Reshaping a minibinder against acetylglutamate kinase

The starting design is a helical minibinder of 91 residues, modelled against acetylglutamate kinase from Eubacteriales, or possibly one domain of it. All structures and changes in binding described here are computed, and none has been checked by experiment.

Target sequence: MNGMNCKFTERQVKLNNLMRLLWTEHVVWTRFFLISTAFELDDLDDVTNKLMENPTDFAYALSLFYCNQEAMRFEELLTEHIAIAGKLVNLLKRGDTKAADIQRERWYENADEIAVFLGEINPYWDSKAWQSMLYEHLELTEKEAVLILTGQYKEGIEQFDAVQDEALKMGDEMAYGIIKQFGV

Starting binder: MLSEENRRQLQAIFEKYNVLPEIQEEFRDFLERLGMSPADVAELIAELRTLRRNNGGGAFAGDPEAQQEIFNDLIFFAMDLFLEMRAARRQ

Computed backbone of the complex, before any changes:
Amino acid sequence: MNGMNCKFTERQVKLNNLMRLLWTEHVVWTRFFLISTAFELDDLDDVTNKLMENPTDFAYALSLFYCNQEAMRFEELLTEHIAIAGKLVNLLKRGDTKAADIQRERWYENADEIAVFLGEINPYWDSKAWQSMLYEHLELTEKEAVLILTGQYKEGIEQFDAVQDEALKMGDEMAYGIIKQFGV
Amino acid sequence: MLSEENRRQLQAIFEKYNVLPEIQEEFRDFLERLGMSPADVAELIAELRTLRRNNGGGAFAGDPEAQQEIFNDLIFFAMDLFLEMRAARRQ
């Protein structure tokens, strides 16, 4: 037993890598969606289909540790999160700020539901901490979208660094909670 | 639902090595919730035979801590298989 020599076991590293991968893919494919929407690229449907694989991949990852109902609930919540984001971005593109405000409110309500749900299934996932991380994720993602929609492309690229850093933080926190709950 | 062949293969392992009832249930529940193809589940069942060998042949027979460790190893094998399946989806 060499646990005293290592900060992380091989299992812990694998789990952390998986969570970082899934959260990074979440924000990467969201950025591709933002670009394809802003410029009306012909790949929009294919990019959207690829992005919508992300909640299913998260559900599989959670199924390694949690019951099917819990994994499917997270899939449902994250699918809704992406769908609301898509509606919001299209409304912002059209300049329909009143409808955009309604969708933004729904988006933050969905984030609250995700935070509550995560706190319910894992005692090491604090709901208020997840709410804070998800609110930051939403803020950073909308700012990225607006920068792209308003032609501030260099700033949009720079904004993505912050978006990716938040995704990695959520990946680390998700992995940490699973490690603690299940003794990984 | 596990395929009929997968259930037979898994049951044979449970009977041969006297796997504890609660651990049998954990293995079945795990394999069912992953939603894998029968061929992929057969690969996981084959891995159980390898994991049993690594734990001295008696790990399934009455040592809950050893059986739980084998279950944890199976979880991480399924994680590796998931990553392979994702790579195979690309064309």

The binder rests mainly on its fourth helix. Its Ile75, Phe76, Met79 and Phe82 cover a hydrophobic patch formed by the target's Leu15, Leu18, Tyr60, Leu64 and Phe65. Salt bridges flank the patch, reaching the target's Arg11 and Lys14 on one side and Glu25, Glu53 and Asp57 on the other.

What happens with glutamine in place of Arg33, leucine in place of Met79 and tyrosine in place of Arg86? Arg33 has no lasting target contact, Met79 lies against the target's Lys14, Leu15, Leu18 and Leu64, and Arg86 pairs with its Glu25 and Asp57. The combination is predicted to impair binding severely. No reliable pose emerges, so lost charge pairing is only a possible cause. The start remains the working design.

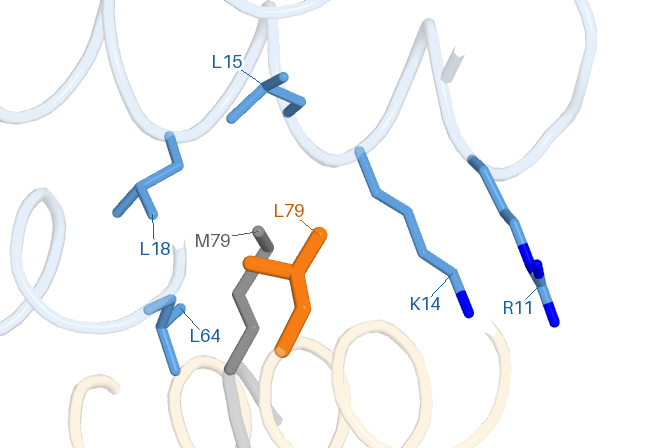
Leucine in place of Met79 near the target's Lys14, Leu15, Leu18 and Leu64, with the old side chain gray, the new one orange and target residues blue. Throughout, dashed lines are the polar contacts of just the one model drawn; the text counts only contacts that most of the models share.

How does the binder fare with isoleucine in place of both Phe27 and Val41? Neither original residue touches the target consistently. The pair is computed to be favorable and enters the working design. Ile27 still makes no regular contact, but Ile41, in the third helix, reaches the target's Tyr60, Ser63 and Leu64. Its extra carbon plausibly extends the hydrophobic interface, though neither mutation is tested alone.

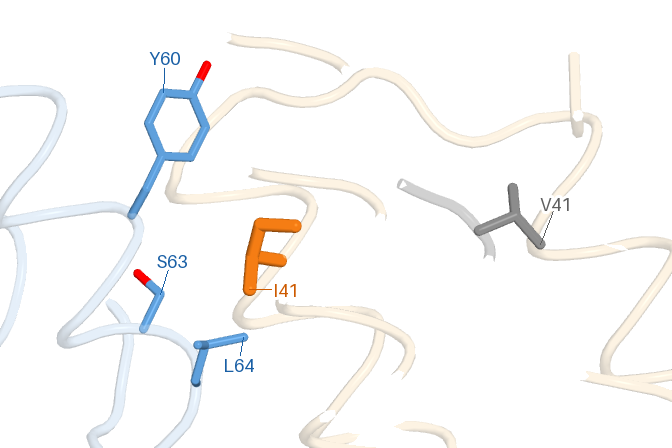
Isoleucine in place of Val41 beside the target's Tyr60, Ser63 and Leu64, with the old binder laid onto the new pose.

What about alanine in place of Met79 and tryptophan in place of Phe82? Met79 sits over the target's leucines, and Phe82 meets its Leu18, Asp57 and Tyr60. This design is predicted to impair binding and is dropped. Trp82 adds the target's Leu22, but Ala79 only grazes Tyr60 and Leu64, and several other contacts disappear. Shortening the methionine probably leaves a central hollow.

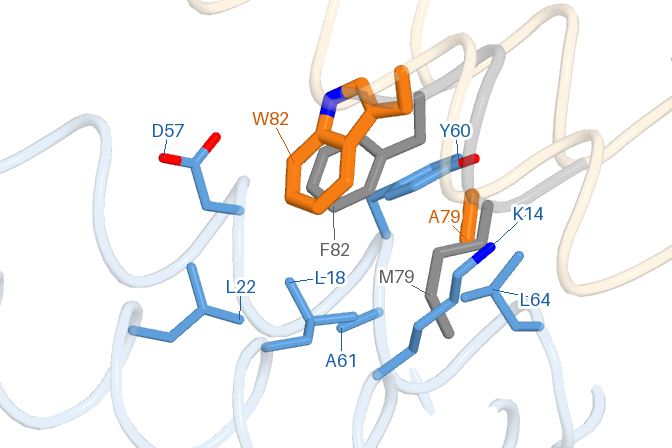
Tryptophan in place of Phe82 and alanine in place of Met79, near the target's Leu18, Leu22, Tyr60 and Leu64.

Suppose tryptophan in place of Phe82 comes with leucine in place of Asn72? Phe82 again starts beside the target's Tyr60, while Asn72 leans on its Arg11. The result is computed to be about neutral, so the working design stands. Leu72 adds the target's Val184 and Trp82 its Ala61. Losses may offset these gains: the binder's Met36 gives up a backbone hydrogen bond to Tyr60, and Met79 leaves Lys14 and Leu15.

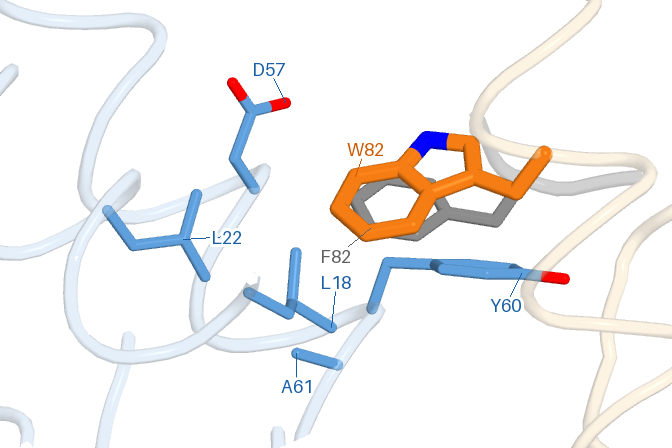
Tryptophan in place of Phe82 among the target's Leu18, Asp57, Tyr60 and Ala61.

What follows from serine in place of Ala42, together with leucine in place of Asn72 and tryptophan in place of Phe82? Ala42 touches the target's Asn68, and the other two start as before. The trio is predicted to improve binding, and all three are carried forward. Leu72 and Trp82 reach Val184 and Ala61 again, while Ser42 hydrogen-bonds to the backbone of Asn68. Only the serine distinguishes this design from the previous one, so its small hydroxyl likely supplies the advantage.

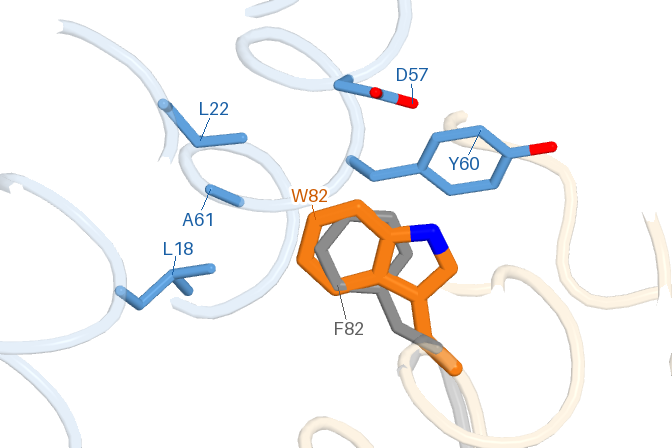
Tryptophan in place of Phe82, shown with the target's Leu18, Asp57, Tyr60 and Ala61.

What is the effect of glycine in place of Ser42, tyrosine in place of Ile45 and asparagine in place of Asp80? These positions hold the target's Asn68, Leu64 and Lys14, respectively. The set is computed to be unfavorable and is discarded. Tyr45 touches the target's Phe65 and bonds to its backbone, but Gly42 loses the hydrogen bond and neutral Asn80 the salt bridge, which probably outweighs that gain.

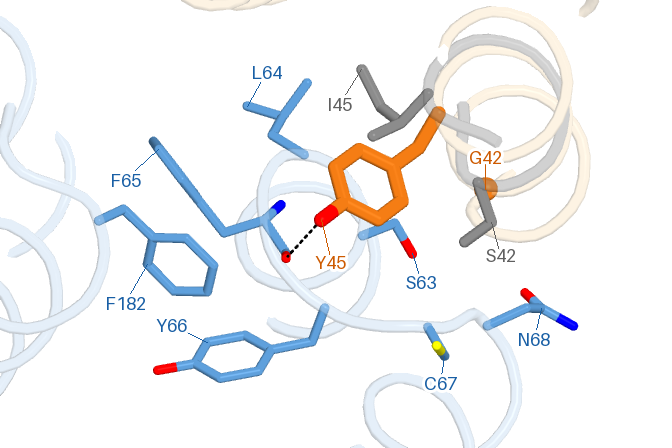
Tyrosine in place of Ile45 and glycine in place of Ser42, along the target's Ser63 through Asn68.

How about asparagine in place of Ile45, aspartate in place of Phe76 and lysine in place of Arg86? Ile45 touches the target's Leu64, Phe76 spans its Arg11, Lys14, Leu15, Phe65 and Val184, and Arg86 pairs with its Glu25 and Asp57. Binding is predicted to be impaired, and none is kept. Asn45 bonds to the target's backbone, Lys86 preserves both salt bridges and Asp76 forms one with Lys14. These polar links seem poor compensation for the ring's broad hydrophobic coverage.

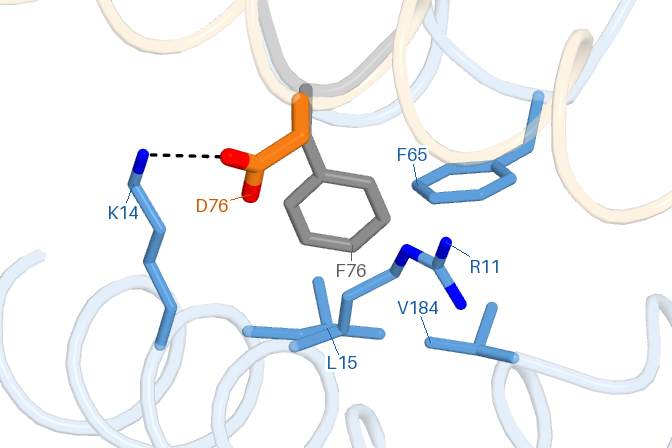
Aspartate in place of Phe76 near the target's Arg11, Lys14, Leu15, Phe65 and Val184.

What comes of tryptophan in place of Pro38 and glutamate in place of Asp80? Pro38 rests against the target's Ala59 and Tyr60, and Asp80 pairs with its Lys14. The change is computed to be unfavorable and is set aside. Glu80 keeps the salt bridge, and Trp38 holds Tyr60 but not Ala59. Its bulk may shift the third helix, since the binder's Ile41 loses Ser63 and Ser42 loses its bond to Asn68.

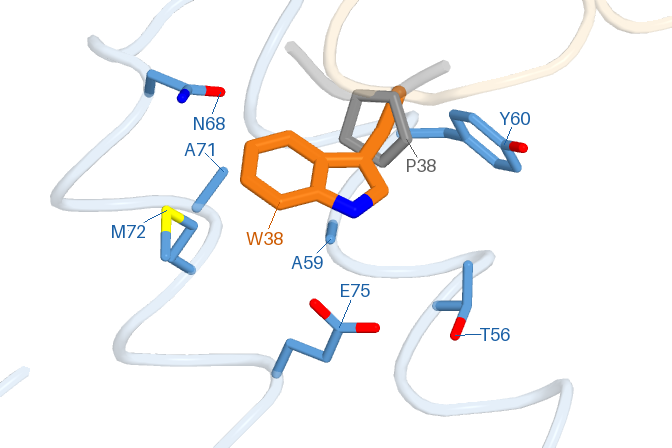
Tryptophan in place of Pro38 near the target's Thr56, Ala59 and Tyr60.

Where do tyrosine in place of Phe76 and histidine in place of Trp82 lead? Phe76 covers the target's Leu15, Phe65 and their neighbors, while Trp82 meets its Leu18, Asp57, Tyr60 and Ala61. They are predicted to impair binding greatly, leaving the working design unchanged. Tyr76 bonds to the backbone of Arg11 but abandons Leu15 and Phe65, and His82 retains only Tyr60. Both more polar rings appear ill suited to this patch.

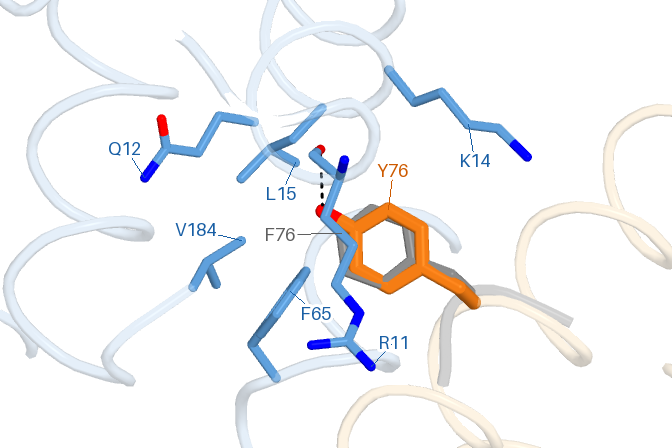
Tyrosine in place of Phe76 beside the target's Arg11, Lys14, Leu15 and Phe65.

What if the binder has serine in place of Phe76 and alanine in place of Leu83? Phe76 makes the broad contact just described, whereas Leu83 merely brushes the target's Leu18. This pair is computed to be strongly unfavorable and is not retained. Ser76 touches the target's Arg11 and hydrogen-bonds to its Lys14, while Ala83 loses contact. Uncovering Leu15, Phe65 and Val184 is the likelier cost.

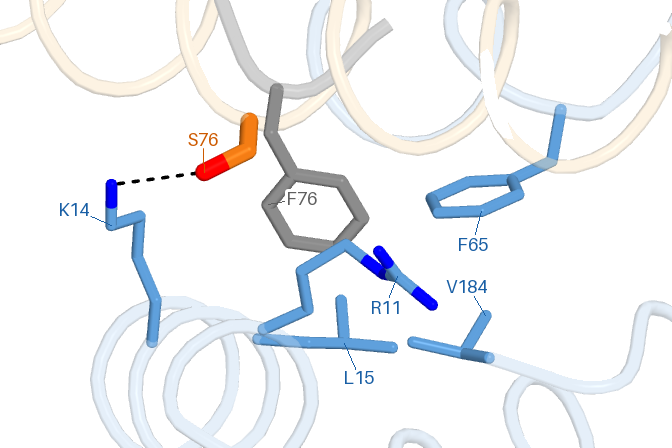
Serine in place of Phe76 with the target's Arg11, Lys14, Leu15, Phe65 and Val184.

How do proline in place of Ala39, phenylalanine in place of Ile45 and tyrosine in place of Ile75 fare? Ala39 skims the target's Asn68, both isoleucines touch its Leu64, and Ile75 also meets its Phe65. Together they are predicted to impair binding sharply and are dropped. Pro39 grazes the target's Tyr60, Phe45 keeps Leu64 and Tyr75 keeps only Phe65. The binder's Ile41 loses Ser63 and Leu64, suggesting that the rings or the proline displace the third helix.

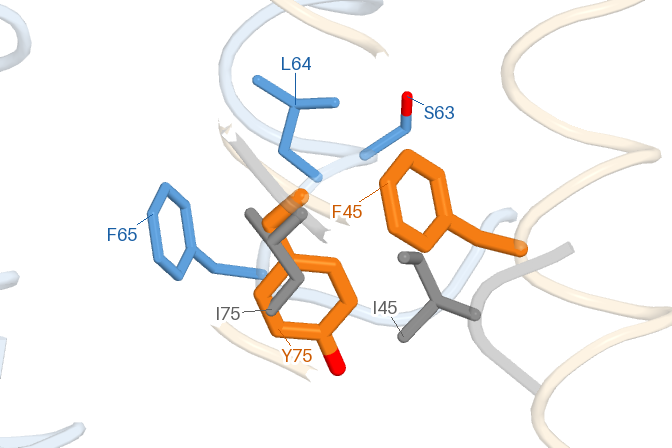
Phenylalanine in place of Ile45 and tyrosine in place of Ile75, near the target's Ser63, Leu64 and Phe65.

What about leucine in place of Ile45 and phenylalanine in place of Arg86? The former residues touch the target's Leu64 and pair with its Glu25 and Asp57, respectively. The outcome is computed to be highly unfavorable, and the working design stays. Leu45 loses contact, and the binder's Pro38 and Ile41 leave Tyr60. Phe86 reaches the target's Leu21 but sets an uncharged ring against two acids, probably a poor trade for salt bridges.

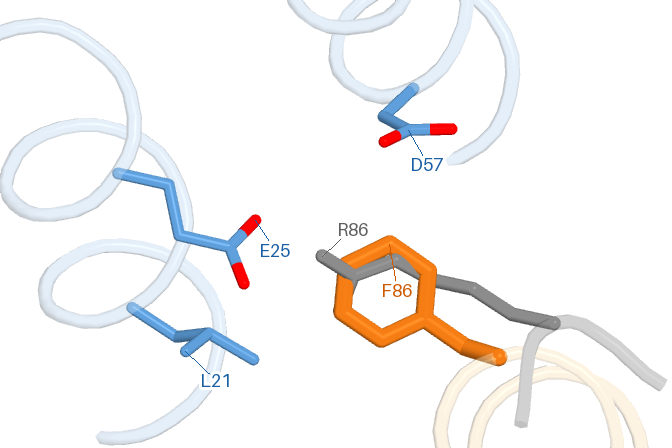
Phenylalanine in place of Arg86 beside the target's Leu21, Glu25 and Asp57.

What results from phenylalanine in place of Gln68, serine in place of Asp73 and methionine in place of Ile75? The binder's Gln68 bonds to the backbone of the target's Phe182, Asp73 pairs with its Arg11, and Ile75 contacts its Leu64 and Phe65. These mutations are predicted to impair binding heavily and are abandoned. Phe68 scarcely reaches Phe182, Ser73 offers Arg11 only a hydrogen bond, and Met75 loses Leu64. The losses may add up, with the third helix also slipping off Tyr60.

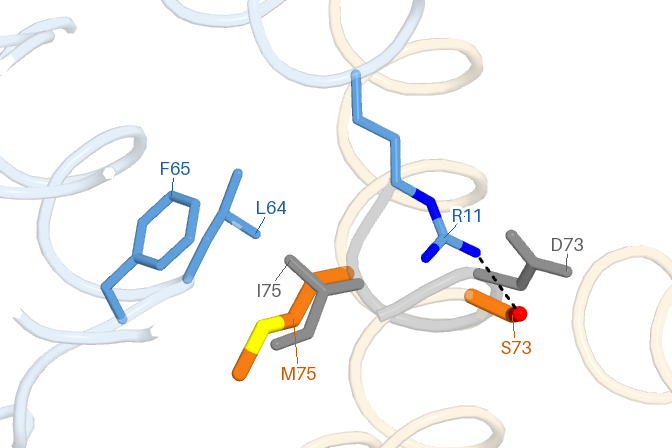
Methionine in place of Ile75 and serine in place of Asp73, near the target's Arg11, Leu64 and Phe65.

What happens with tyrosine in place of both Leu72 and Leu83? Leu72 lies against the target's Arg11 and Val184, and Leu83 lightly touches its Leu18. The pair is computed to be unfavorable and is left behind. Tyr83 only skims the target's Leu18 and Leu21. Tyr72 loses Val184 and bonds to the backbone of Phe182 as the binder's Gln68 lets go, apparently exchanging one hydrogen bond for another at the expense of packing.

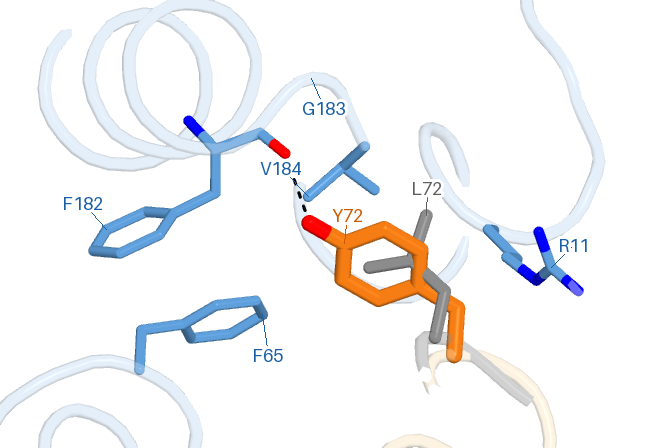
Tyrosine in place of Leu72 near the target's Arg11, Phe182 and Val184.

How does the binder respond to proline in place of Gly56 and valine in place of Ala78? Gly56 sits in a loop without regular target contact, and Ala78 just reaches the target's Leu64. This design is predicted to improve binding, and both mutations are kept. Val78 settles against Leu64, while the binder's Ser42 and Arg49 gain hydrogen bonds to the backbones of the target's Tyr66 and Phe65. Valine may fill a gap and Pro56, still without contact, may stiffen its loop, but their effects cannot be separated.

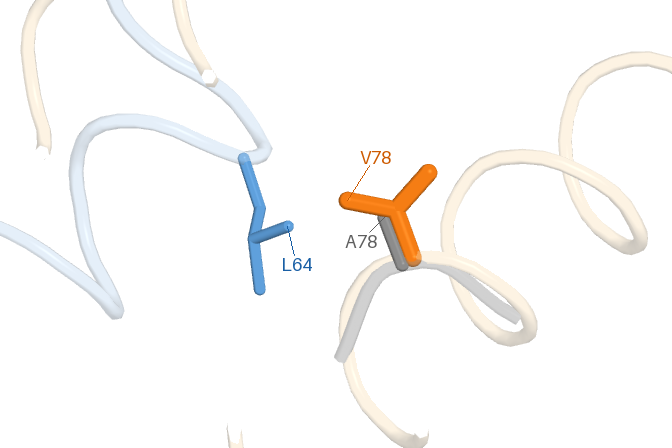
Valine in place of Ala78 beside the target's Leu64.

This last design is the best overall, with a confidently modelled interface and predicted binding far better than the start's. It carries Ile27, Ile41, Ser42, Pro56, Leu72, Val78 and Trp82.

Final binder: MLSEENRRQLQAIFEKYNVLPEIQEEIRDFLERLGMSPADISELIAELRTLRRNNPGGAFAGDPEAQQEIFLDLIFFVMDLWLEMRAARRQ

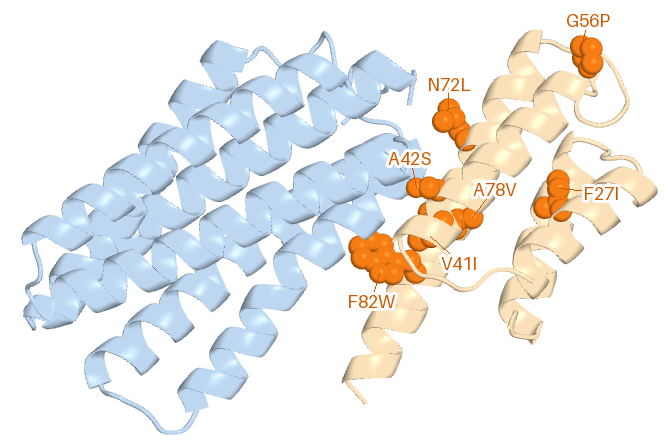
The final complex, with the target pale blue, the binder pale orange and side chains that differ from the start as orange spheres.

The predictions favor a hydrophobic center built from the binder's Phe76, Met79 and a large aromatic residue at 82, covering the target's Leu15, Leu18, Tyr60 and Phe65. Around it they favor compact nonpolar side chains at binder positions 41, 45, 75 and 78, near the target's Leu64 and Phe65, and leucine at 72 by its Val184. At the rim, the binder's Ser42, Arg49 and Gln68 supply hydrogen bonds to target backbone, its acids at 69, 73 and 80 face Arg11 and Lys14, and its Arg86 faces Glu25 and Asp57.

Although these mutations come in groups, the predictions argue against polar replacements at 76 or 82, shrinking 79, adding rings at 38, 45, 72 or 75, and removing the charges that pair with the target's Arg11, Lys14, Glu25 and Asp57.